# Designing a nanobody against a STAS domain-containing protein

Target, a STAS domain-containing protein: MVTKKISNDEAFTIERHGDVTVITATPALEKLSFRLEEQAADLILEPIRRQDAPLIVFDLSRVNYFGSMFLALLIRTWKLATASGGSMAISGVTARTRELLRVTSLDIVWPIYDTRSEAVAALELD

Starting nanobody, numbered sequentially like the target: DVQLQESGGGLVQAGGSLRLSCAASGSLLGFFLTGWWRQAPGKEREFVARINNVGRTYLADSVKGRFTISIDSAENTLALQMNRLKPEDTAVYYCFAIDRGNYWGQGTQVTVSS

Co-folded model of the target and the binder:
């Protein structure tokens, strides 16, 4: 298992737990919003395109808010993963981010777990 | 609480076919992933196949080209079509489903004789 950590100025960190890829949004997310697509392509979307049937956990435990650009990234990641035969789950939502997902009806599209450990265990199927 | 019930297991000669079914107490379209695992005597569990909630499939290398996984929405069943069966496919086959938790069936025995 290999952990890749990015700097505080980057929006995401990525970890592998077996076949599951955990993507963690960082507190720097708001500072990087206009560059989010560039970061997503380099860190998230391009590697996912090359994986067969990727299993993704997007962990939101370190943020209390995210705007429409980040929500669009979540949707793009989910569509890319599912088109390749994989799946995506969300972990660690706050009350505010859970409400955002509820009002957009994305809480019925993505499984939501209290912790990343629970999400990883569910998706590992082992 | 989700309940899963497998059926269709049995004894078959090598080279033959079987079709396993898994019925769920809720709509299969409501699960994010559904699929099959198997366990042979004295061996660890082995992933066989899964299908996601948009209908895309992923199969273990050992069964690619021989097995097909599908959802029959009219019958609300998850199916595993197993062709060109080999003695090494002998195992108890379990269906699984994922929504907010992991659910497993009780298993169905498949025995492939030479």
């Amino acid at each position: 298992m290999v952990t890749k950590k990015i700097s505080n100025d980057e929006a995401f960190t990525i970890e592998r737990h077996g076949d599951v890829t955990v993507i963690t949004a960082t507190p720097a997310l708001e500072k990087l919003s206009f560059r989010l697509e560039e970061q997503a392509a380099d860190l998230i979307l391009e590697p996912i395109r090359r994986q067969d049937a990727p299993l993704i956990v997007f962990d939101l435990s370190r943020v209390n808010y995210f705007g429409s650009m980040f929500l669009a990234l979540l949707i793009r990641t989910w569509k890319l993963a599912t088109a390749s035969g994989g799946s995506m789950a969300i972990s660690g939502v706050t009350a505010r981010t859970r409400e955002l997902l509820r009002v957009t009806s994305l809480d019925i599209v993505w499984p939501i777990y209290d912790t990343r450990s629970e999400a990883v265990a569910a998706l590992e199927l082992d | 609480d989700v309940q899963l019930q497998e059926s269709g297991g049995g004894l078959v000669q090598a080279g033959g076919s079987l079709r396993l079914s898994c019925a769920a107490s809720g709509s299969l379209l409501g699960f994010f992933l559904t699929g099959w695992w198997r366990q042979a005597p004295g061996k660890e569990r082995e992933f066989v196949a899964r299908i996601n909630n948009v209908g895309r499939t992923y199969l273990a290398d050992s069964v690619k080209g021989r097995f097909t996984i599908s959802i029959d929405s009219a019958e609300n069943t998850l199916a595993l079509q197993m062709n060109r069966l080999k003695p090494e496919d002998t195992a108890v086959y379990y269906c699984f489903a994922i929504d907010r938790g992991n659910y497993w069936g009780q298993g169905t025995q498949v025995t492939v004789s030479s």

All structures and binding outcomes here are predictions from computer models, not measurements.

## Step 1: I98V

With I98V in place, the target is predicted to be engaged worse than by the parent sequence, the best design so far. In the binder's CDR3, I98 rests against target L125. Valine is one carbon shorter and may fit less snugly, but the variant has no reliable modelled pose to confirm this. I98 stays.

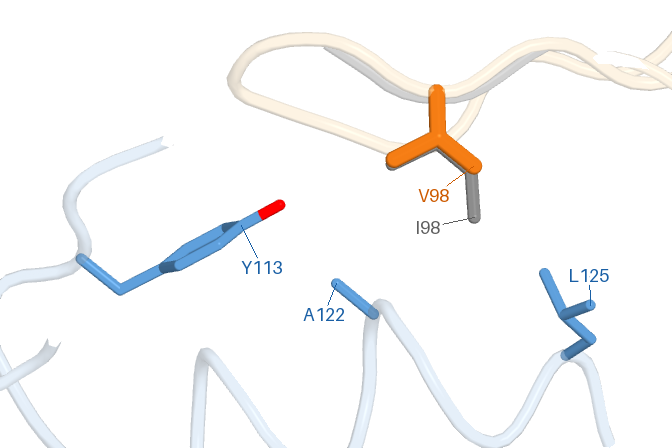
I98V near target Y113, A122 and L125, with the old side chain gray, the new one orange and target residues blue. These views use one predicted model apiece and draw its polar contacts as dashes; the text follows the consensus of the predictions, so the two can differ.

## Step 2: R100E

Predicted binding deteriorates after R100E. Binder R100, in CDR3, only grazes target Y113, and the variant cannot be placed with confidence. Reversing the charge may be unfavorable on this acidic target, though so light a contact explains little. The parent sequence keeps R100.

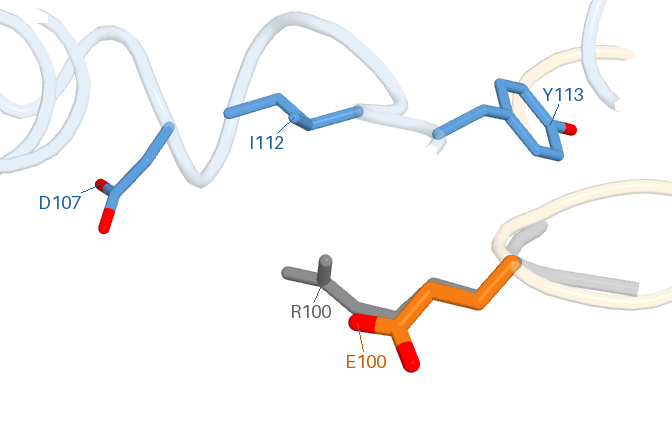
R100E with target D107, I112 and Y113.

## Step 3: T34V and R56N

The T34V, R56N variant looks like a better binder than the parent sequence in the model. CDR1 position 34 makes no lasting target contact with either side chain. In CDR2, R56 hydrogen-bonds to the backbone of target A83 and lies against A83 and G85. N56 instead bonds to the backbone of T82 and A83, at the end of a helix, where a compact amide plausibly fits well.

Nearby, binder N53 gains a hydrogen bond to the target V109 backbone, and binder V54 meets target W78. Neither swap is tested alone, so the credit cannot be divided. Both are carried forward.

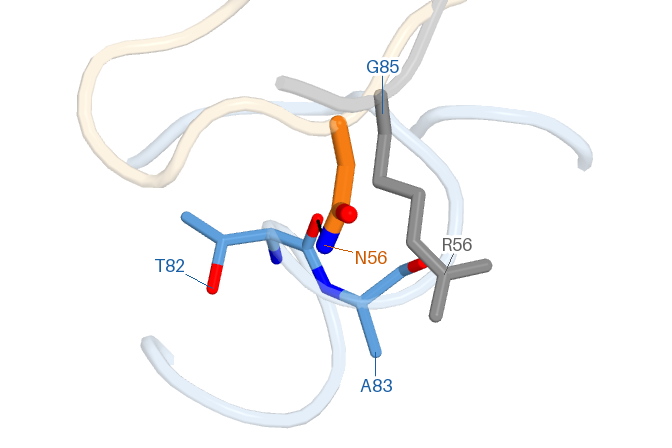
R56N with target T82, A83 and G85.

## Step 4: F96V

The expected effect of F96V on affinity is beneficial. In CDR3, F96 presses against target L125, whereas V96 only brushes it. Meanwhile, binder F32 trades target V109 and W110 for S87, M88 and L123, and binder N56 loses its bond to A83. Removing the bulky ring may let the binder settle differently, which would explain a gain despite less local contact. V96 is kept.

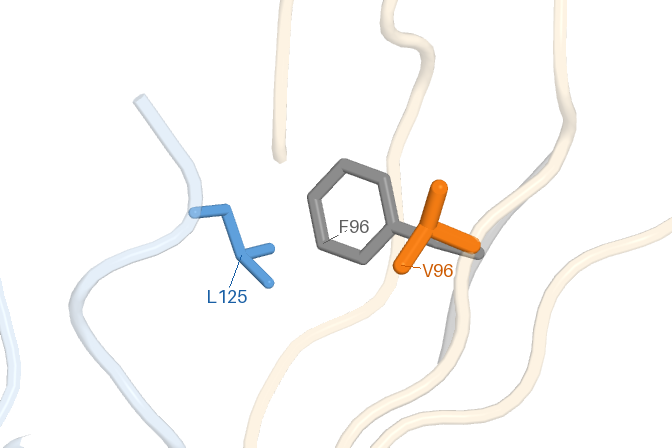
F96V with target L125.

## Step 5: F32M

With F32M in place, the modelled binder engages the target better than the parent sequence does. In CDR1, F32 touches target S87, M88, A89, P111 and L123, and M32 retains S87, P111 and L123. Binder N102 now contacts target A122 and hydrogen-bonds to its backbone. Flexible methionine may follow this largely nonpolar surface better than a rigid ring, leaving CDR3 room to approach. M32 is carried forward.

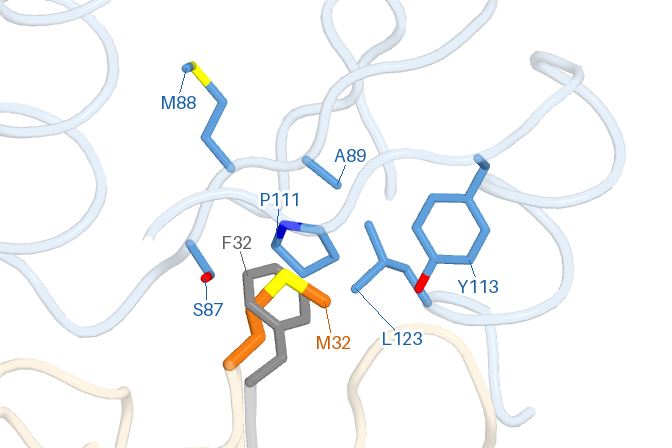
F32M with target S87, M88, A89, P111, Y113 and L123.

## Step 6: L33Y, N53F, Y58I and N102S

After L33Y, N53F, Y58I and N102S, predicted binding deteriorates sharply. In the parent sequence, CDR1 residue L33 touches target S87, and CDR2 residue Y58 covers target D52 and A53. Binder N53 and N102 hydrogen-bond to the backbone of V109 and A122, respectively, and N102 also lies against A122 and L125.

The variant yields no dependable pose. Losing the amides or crowding the interface with new rings could be responsible, but no single swap can be blamed. All four are dropped.

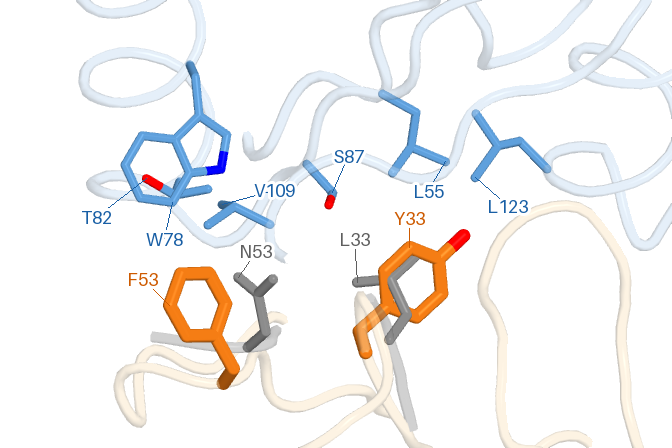
L33Y and N53F with target L55, W78, T82, S87, V109 and L123.

## Step 7: L28F, T57L, I98V and D99L

The variant with L28F, T57L, I98V and D99L looks like a better predicted binder than the parent sequence. Before and after, CDR1 position 28 has no stable target contact, and CDR2 position 57 skims target S84 and G85. In CDR3, V98 reaches target A122 as well as the L125 that I98 touched. L99 keeps the hydrogen bond that D99 made to target Y113, since it uses the binder's backbone.

Binder M32 and R100 now lie against Y113, and N102 bonds to the target A121 backbone. The L33 contact with S87 and the N102 packing with A122 are lost. All four swaps are kept, including I98V, which fared worse in step 1. Either its surroundings now suit it or the other swaps outweigh it.

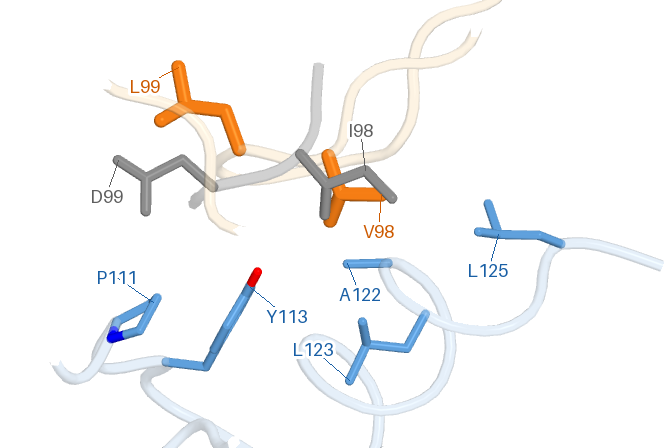
I98V and D99L with target P111, Y113, A122, L123 and L125.

## Step 8: L57T

No effect on affinity is expected from L57T. Leucine and threonine both make only glancing contact with target S84 and G85, so this reversal suggests that T57L contributed little to step 7. A salt bridge appears between binder R100 and target E118 without improving the prediction. L57 stays.

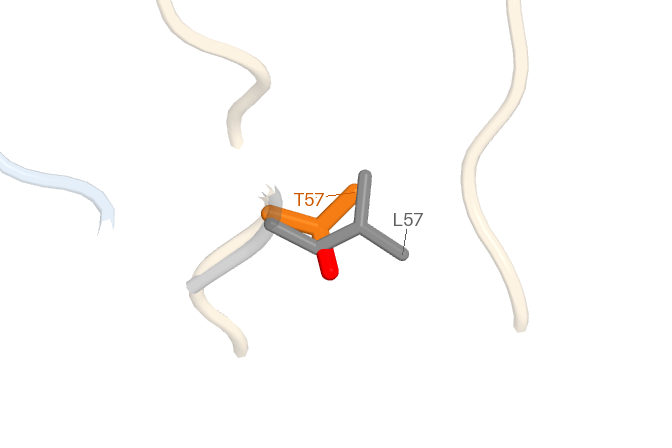
L57T, with no target residue close enough to be drawn.

## Step 9: N52S

With N52S in place, the target is predicted to be engaged far worse than by the parent sequence. In CDR2, N52 hydrogen-bonds to the backbone of target T82 and G86 and sits against G85. The variant has no trustworthy pose. Serine is polar too, but probably lacks the reach and geometry to bridge this helix end and the following loop. N52 is retained.

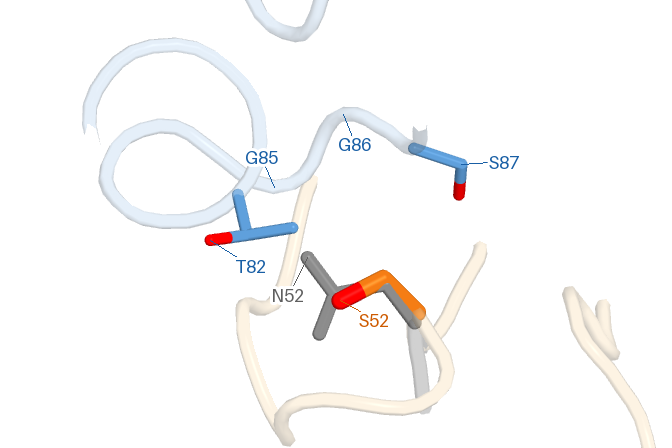
N52S with target T82, G85, G86 and S87.

## Step 10: N52Y and R100L

Modelled binding deteriorates greatly after N52Y and R100L, and no reliable pose emerges. Tyrosine is probably too large to reproduce the bonds from binder N52 to target T82 and G86. Leucine cannot make side-chain hydrogen bonds, and it replaces an arginine that by now bonds to the target I112 backbone and rests on Y113. Either swap could account for the loss, and neither is kept.

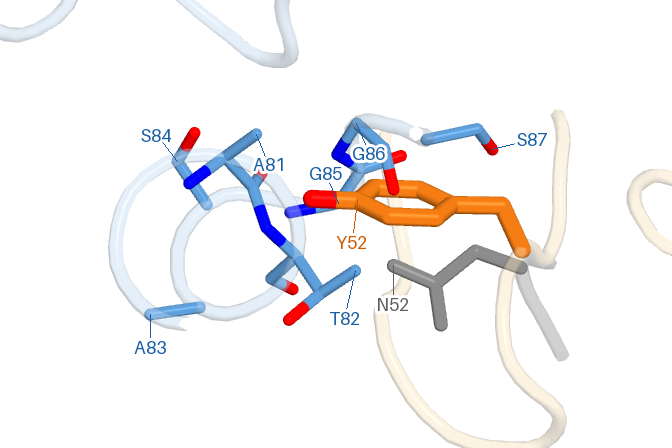
N52Y with target A81, T82, A83, S84, G85, G86 and S87.

## Step 11: L57K

The L57K variant is predicted to be neither a better nor a worse binder than the parent sequence. Like leucine, lysine scarcely meets target S84 and G85. Nonpolar, polar and positive side chains all perform similarly here, as expected for a position at the interface's edge. L57 remains.

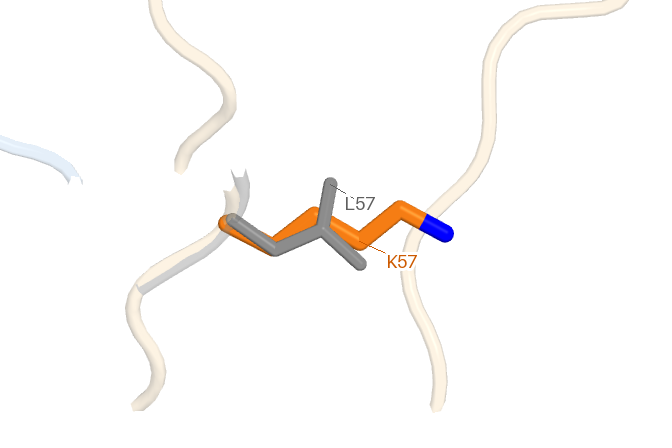
L57K, with no target residue near enough to be shown.

## Step 12: R100L

The predicted effect of R100L on affinity is strongly detrimental. Binder R100 bonds to the target I112 backbone and lies along Y113, while L100 holds no consistent target contact. This swap alone is thus enough for a loss like that in step 10. Since glutamate also fared worse, the site seems to favor arginine's long reach and hydrogen-bond-donating, positive tip. R100 stays.

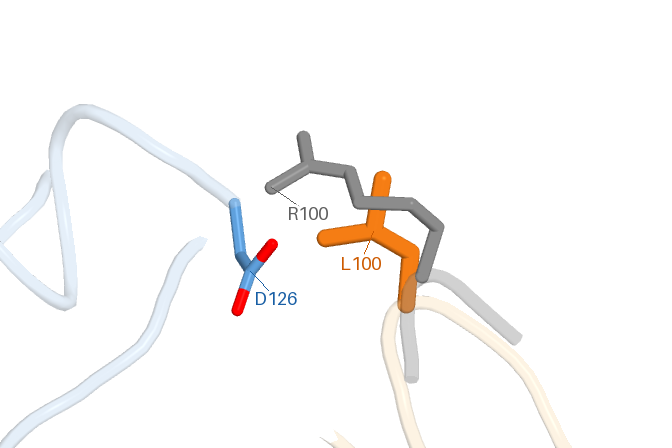
R100L with target D126.

## Step 13: N56T

With N56T in place, the target is engaged about as well as by the parent sequence in the model. Binder T56 preserves the hydrogen bond from N56 to the target T82 backbone and adds contact with G85, while binder R50 loses contact with target L55. A hydroxyl can apparently stand in for the amide. With no clear gain, N56 is retained.

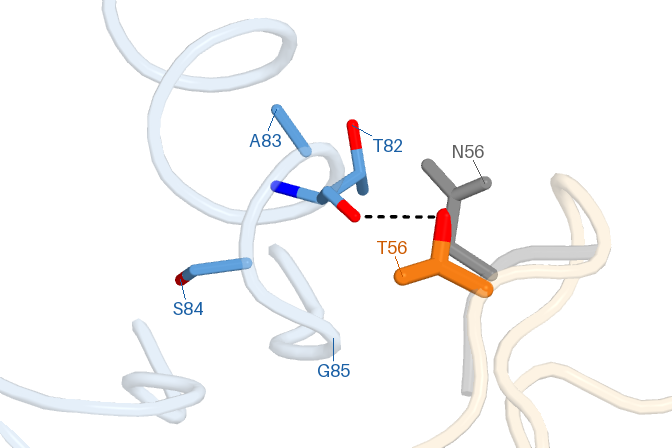
N56T with target T82, A83, S84 and G85.

## Step 14: Y58Q

Predicted binding deteriorates after Y58Q. Binder Y58 spans target loop residues D52 and A53, but Q58 touches only A53. The broad aromatic ring probably covers this loop better than a narrow, flexible side chain can. Y58 stays.

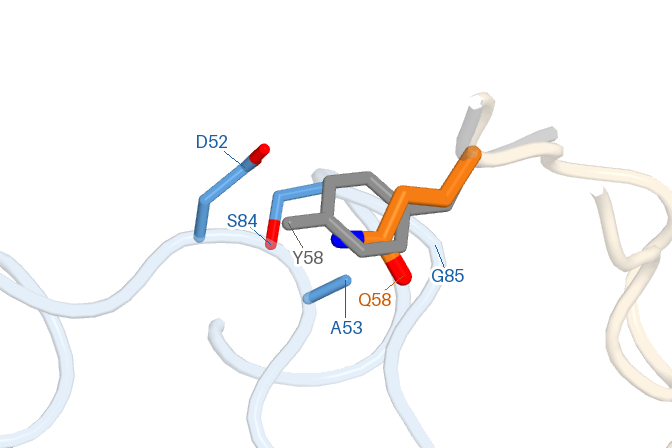
Y58Q with target D52, A53, S84 and G85.

## Step 15: N56D

The N56D variant looks like a much worse binder than the parent sequence in the model. The bond from binder N56 to the target T82 backbone gives way to a faint touch, and binder R50 again loses target L55.

The R50 change also occurs harmlessly with N56T, which points to position 56 itself. Helix ends like this one expose backbone carbonyl oxygens. Arginine, asparagine and threonine can donate hydrogen bonds to them, whereas negatively charged aspartate cannot and is probably repelled. N56 is kept.

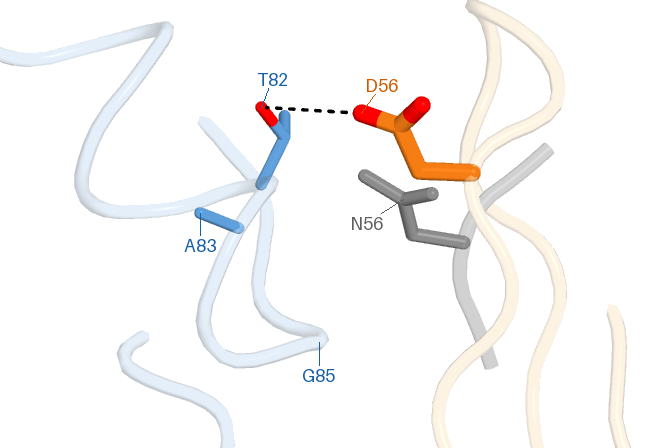
N56D with target T82, A83 and G85.

## Step 16: V98I

The expected effect of V98I on affinity is detrimental. Binder V98 touches target A122 and L125, whereas I98 touches only L125. Binder L33 regains target S87, but M32 and R100 lose their packing with Y113, and R50 loses L55.

This reversal isolates one swap from step 7 and shows that valine is favored here in the current sequence, although isoleucine was favored in step 1. The preferred size seems to depend on how the rest of the binder sits. V98 stays.

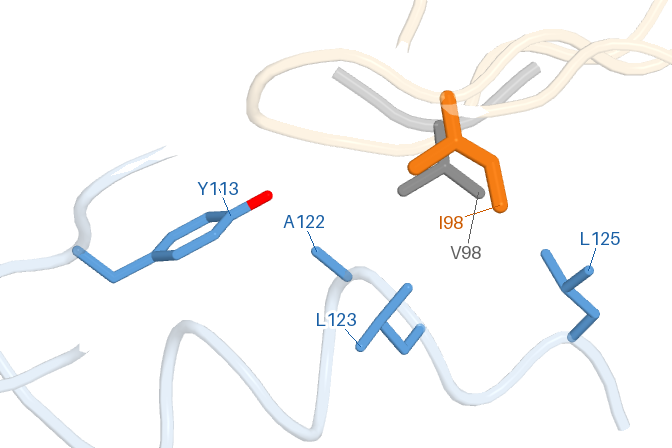
V98I with target Y113, A122, L123 and L125.

## Step 17: R50L and V54A

With R50L and V54A in place, the target is predicted to be engaged far worse than by the parent sequence. In CDR2, R50 bonds to the target A53 backbone and leans on L55, while V54 nestles against target W78 and T82. Leucine cannot supply that bond, and alanine offers less nonpolar surface. The variant cannot be placed reliably, and the swaps' effects cannot be separated. Both are discarded.

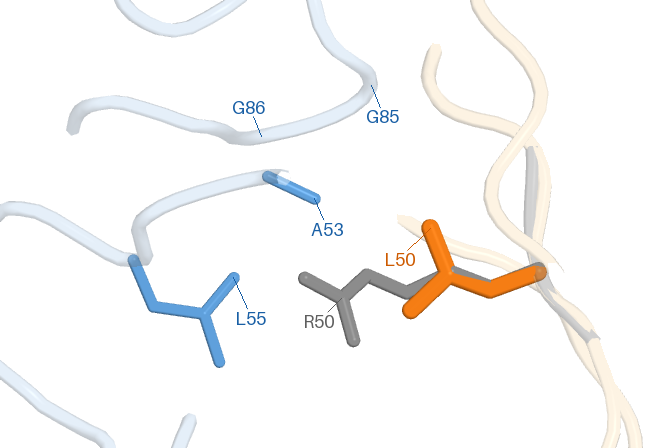
R50L with target A53, L55, G85 and G86.

## Step 18: L33P and R50G

Computed binding deteriorates severely after L33P and R50G, leaving no credible pose. Binder L33 only lightly touches target L55, S87, L123 and L125, but proline could distort the binder's backbone. Glycine removes the side chain with which R50 reaches target A53 and L55. Both variants lacking R50 fare poorly, although each carries another swap. Neither change is kept.

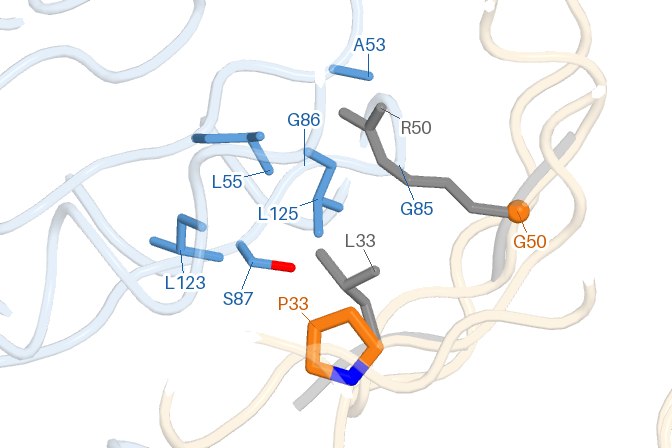
L33P and R50G with target A53, L55, G85, G86, S87, L123 and L125.

## The resulting design

The best design overall comes from step 7 and carries L28F, F32M, T34V, R56N, T57L, F96V, I98V and D99L. It is predicted to bind far better than the starting nanobody, and its interface is modelled with confidence.

Final sequence: DVQLQESGGGLVQAGGSLRLSCAASGSFLGFMLVGWWRQAPGKEREFVARINNVGNLYLADSVKGRFTISIDSAENTLALQMNRLKPEDTAVYYCVAVLRGNYWGQGTQVTVSS

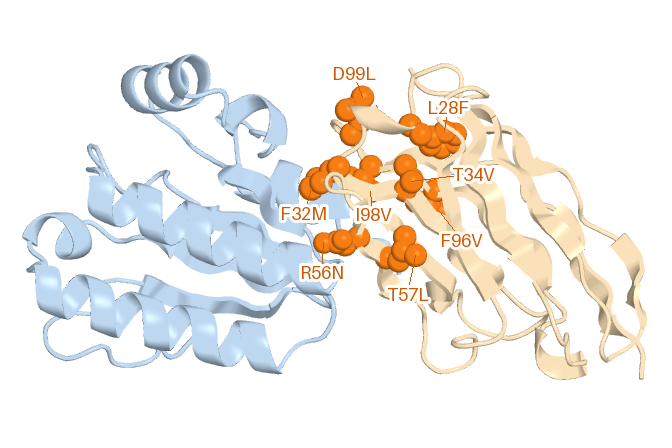
The final complex, with the target pale blue, the binder pale orange and side chains that differ from the start as orange spheres.

## What this target wants from a binder

The predictions favor side chains that hydrogen-bond to the target's backbone. Single swaps support asparagine at binder 52 for target T82 and G86, asparagine or threonine at 56 for T82, and arginine at 100 for I112 and contact with Y113. Binder R50, N53 and N102 also bond to the backbone, at A53, V109 and A121/A122, respectively, but are only tested alongside other swaps.

For packing, the models favor flexible methionine at binder 32, against target S87, A89, P111, Y113 and L123, and tyrosine at 58, over D52 and A53. In the final sequence, small valines at 96 and 98 suit target L125, which also meets framework W37 and W104. Binder V54 covers target W78 and T82, L99 bonds to Y113 through its own backbone, and position 57 tolerates varied chemistry.

The predictions argue against negative charge at binder 56 or 100, leucine at 100, serine at 52, glutamine at 58, and restoring bulk at 32, 96 or, in this sequence, 98.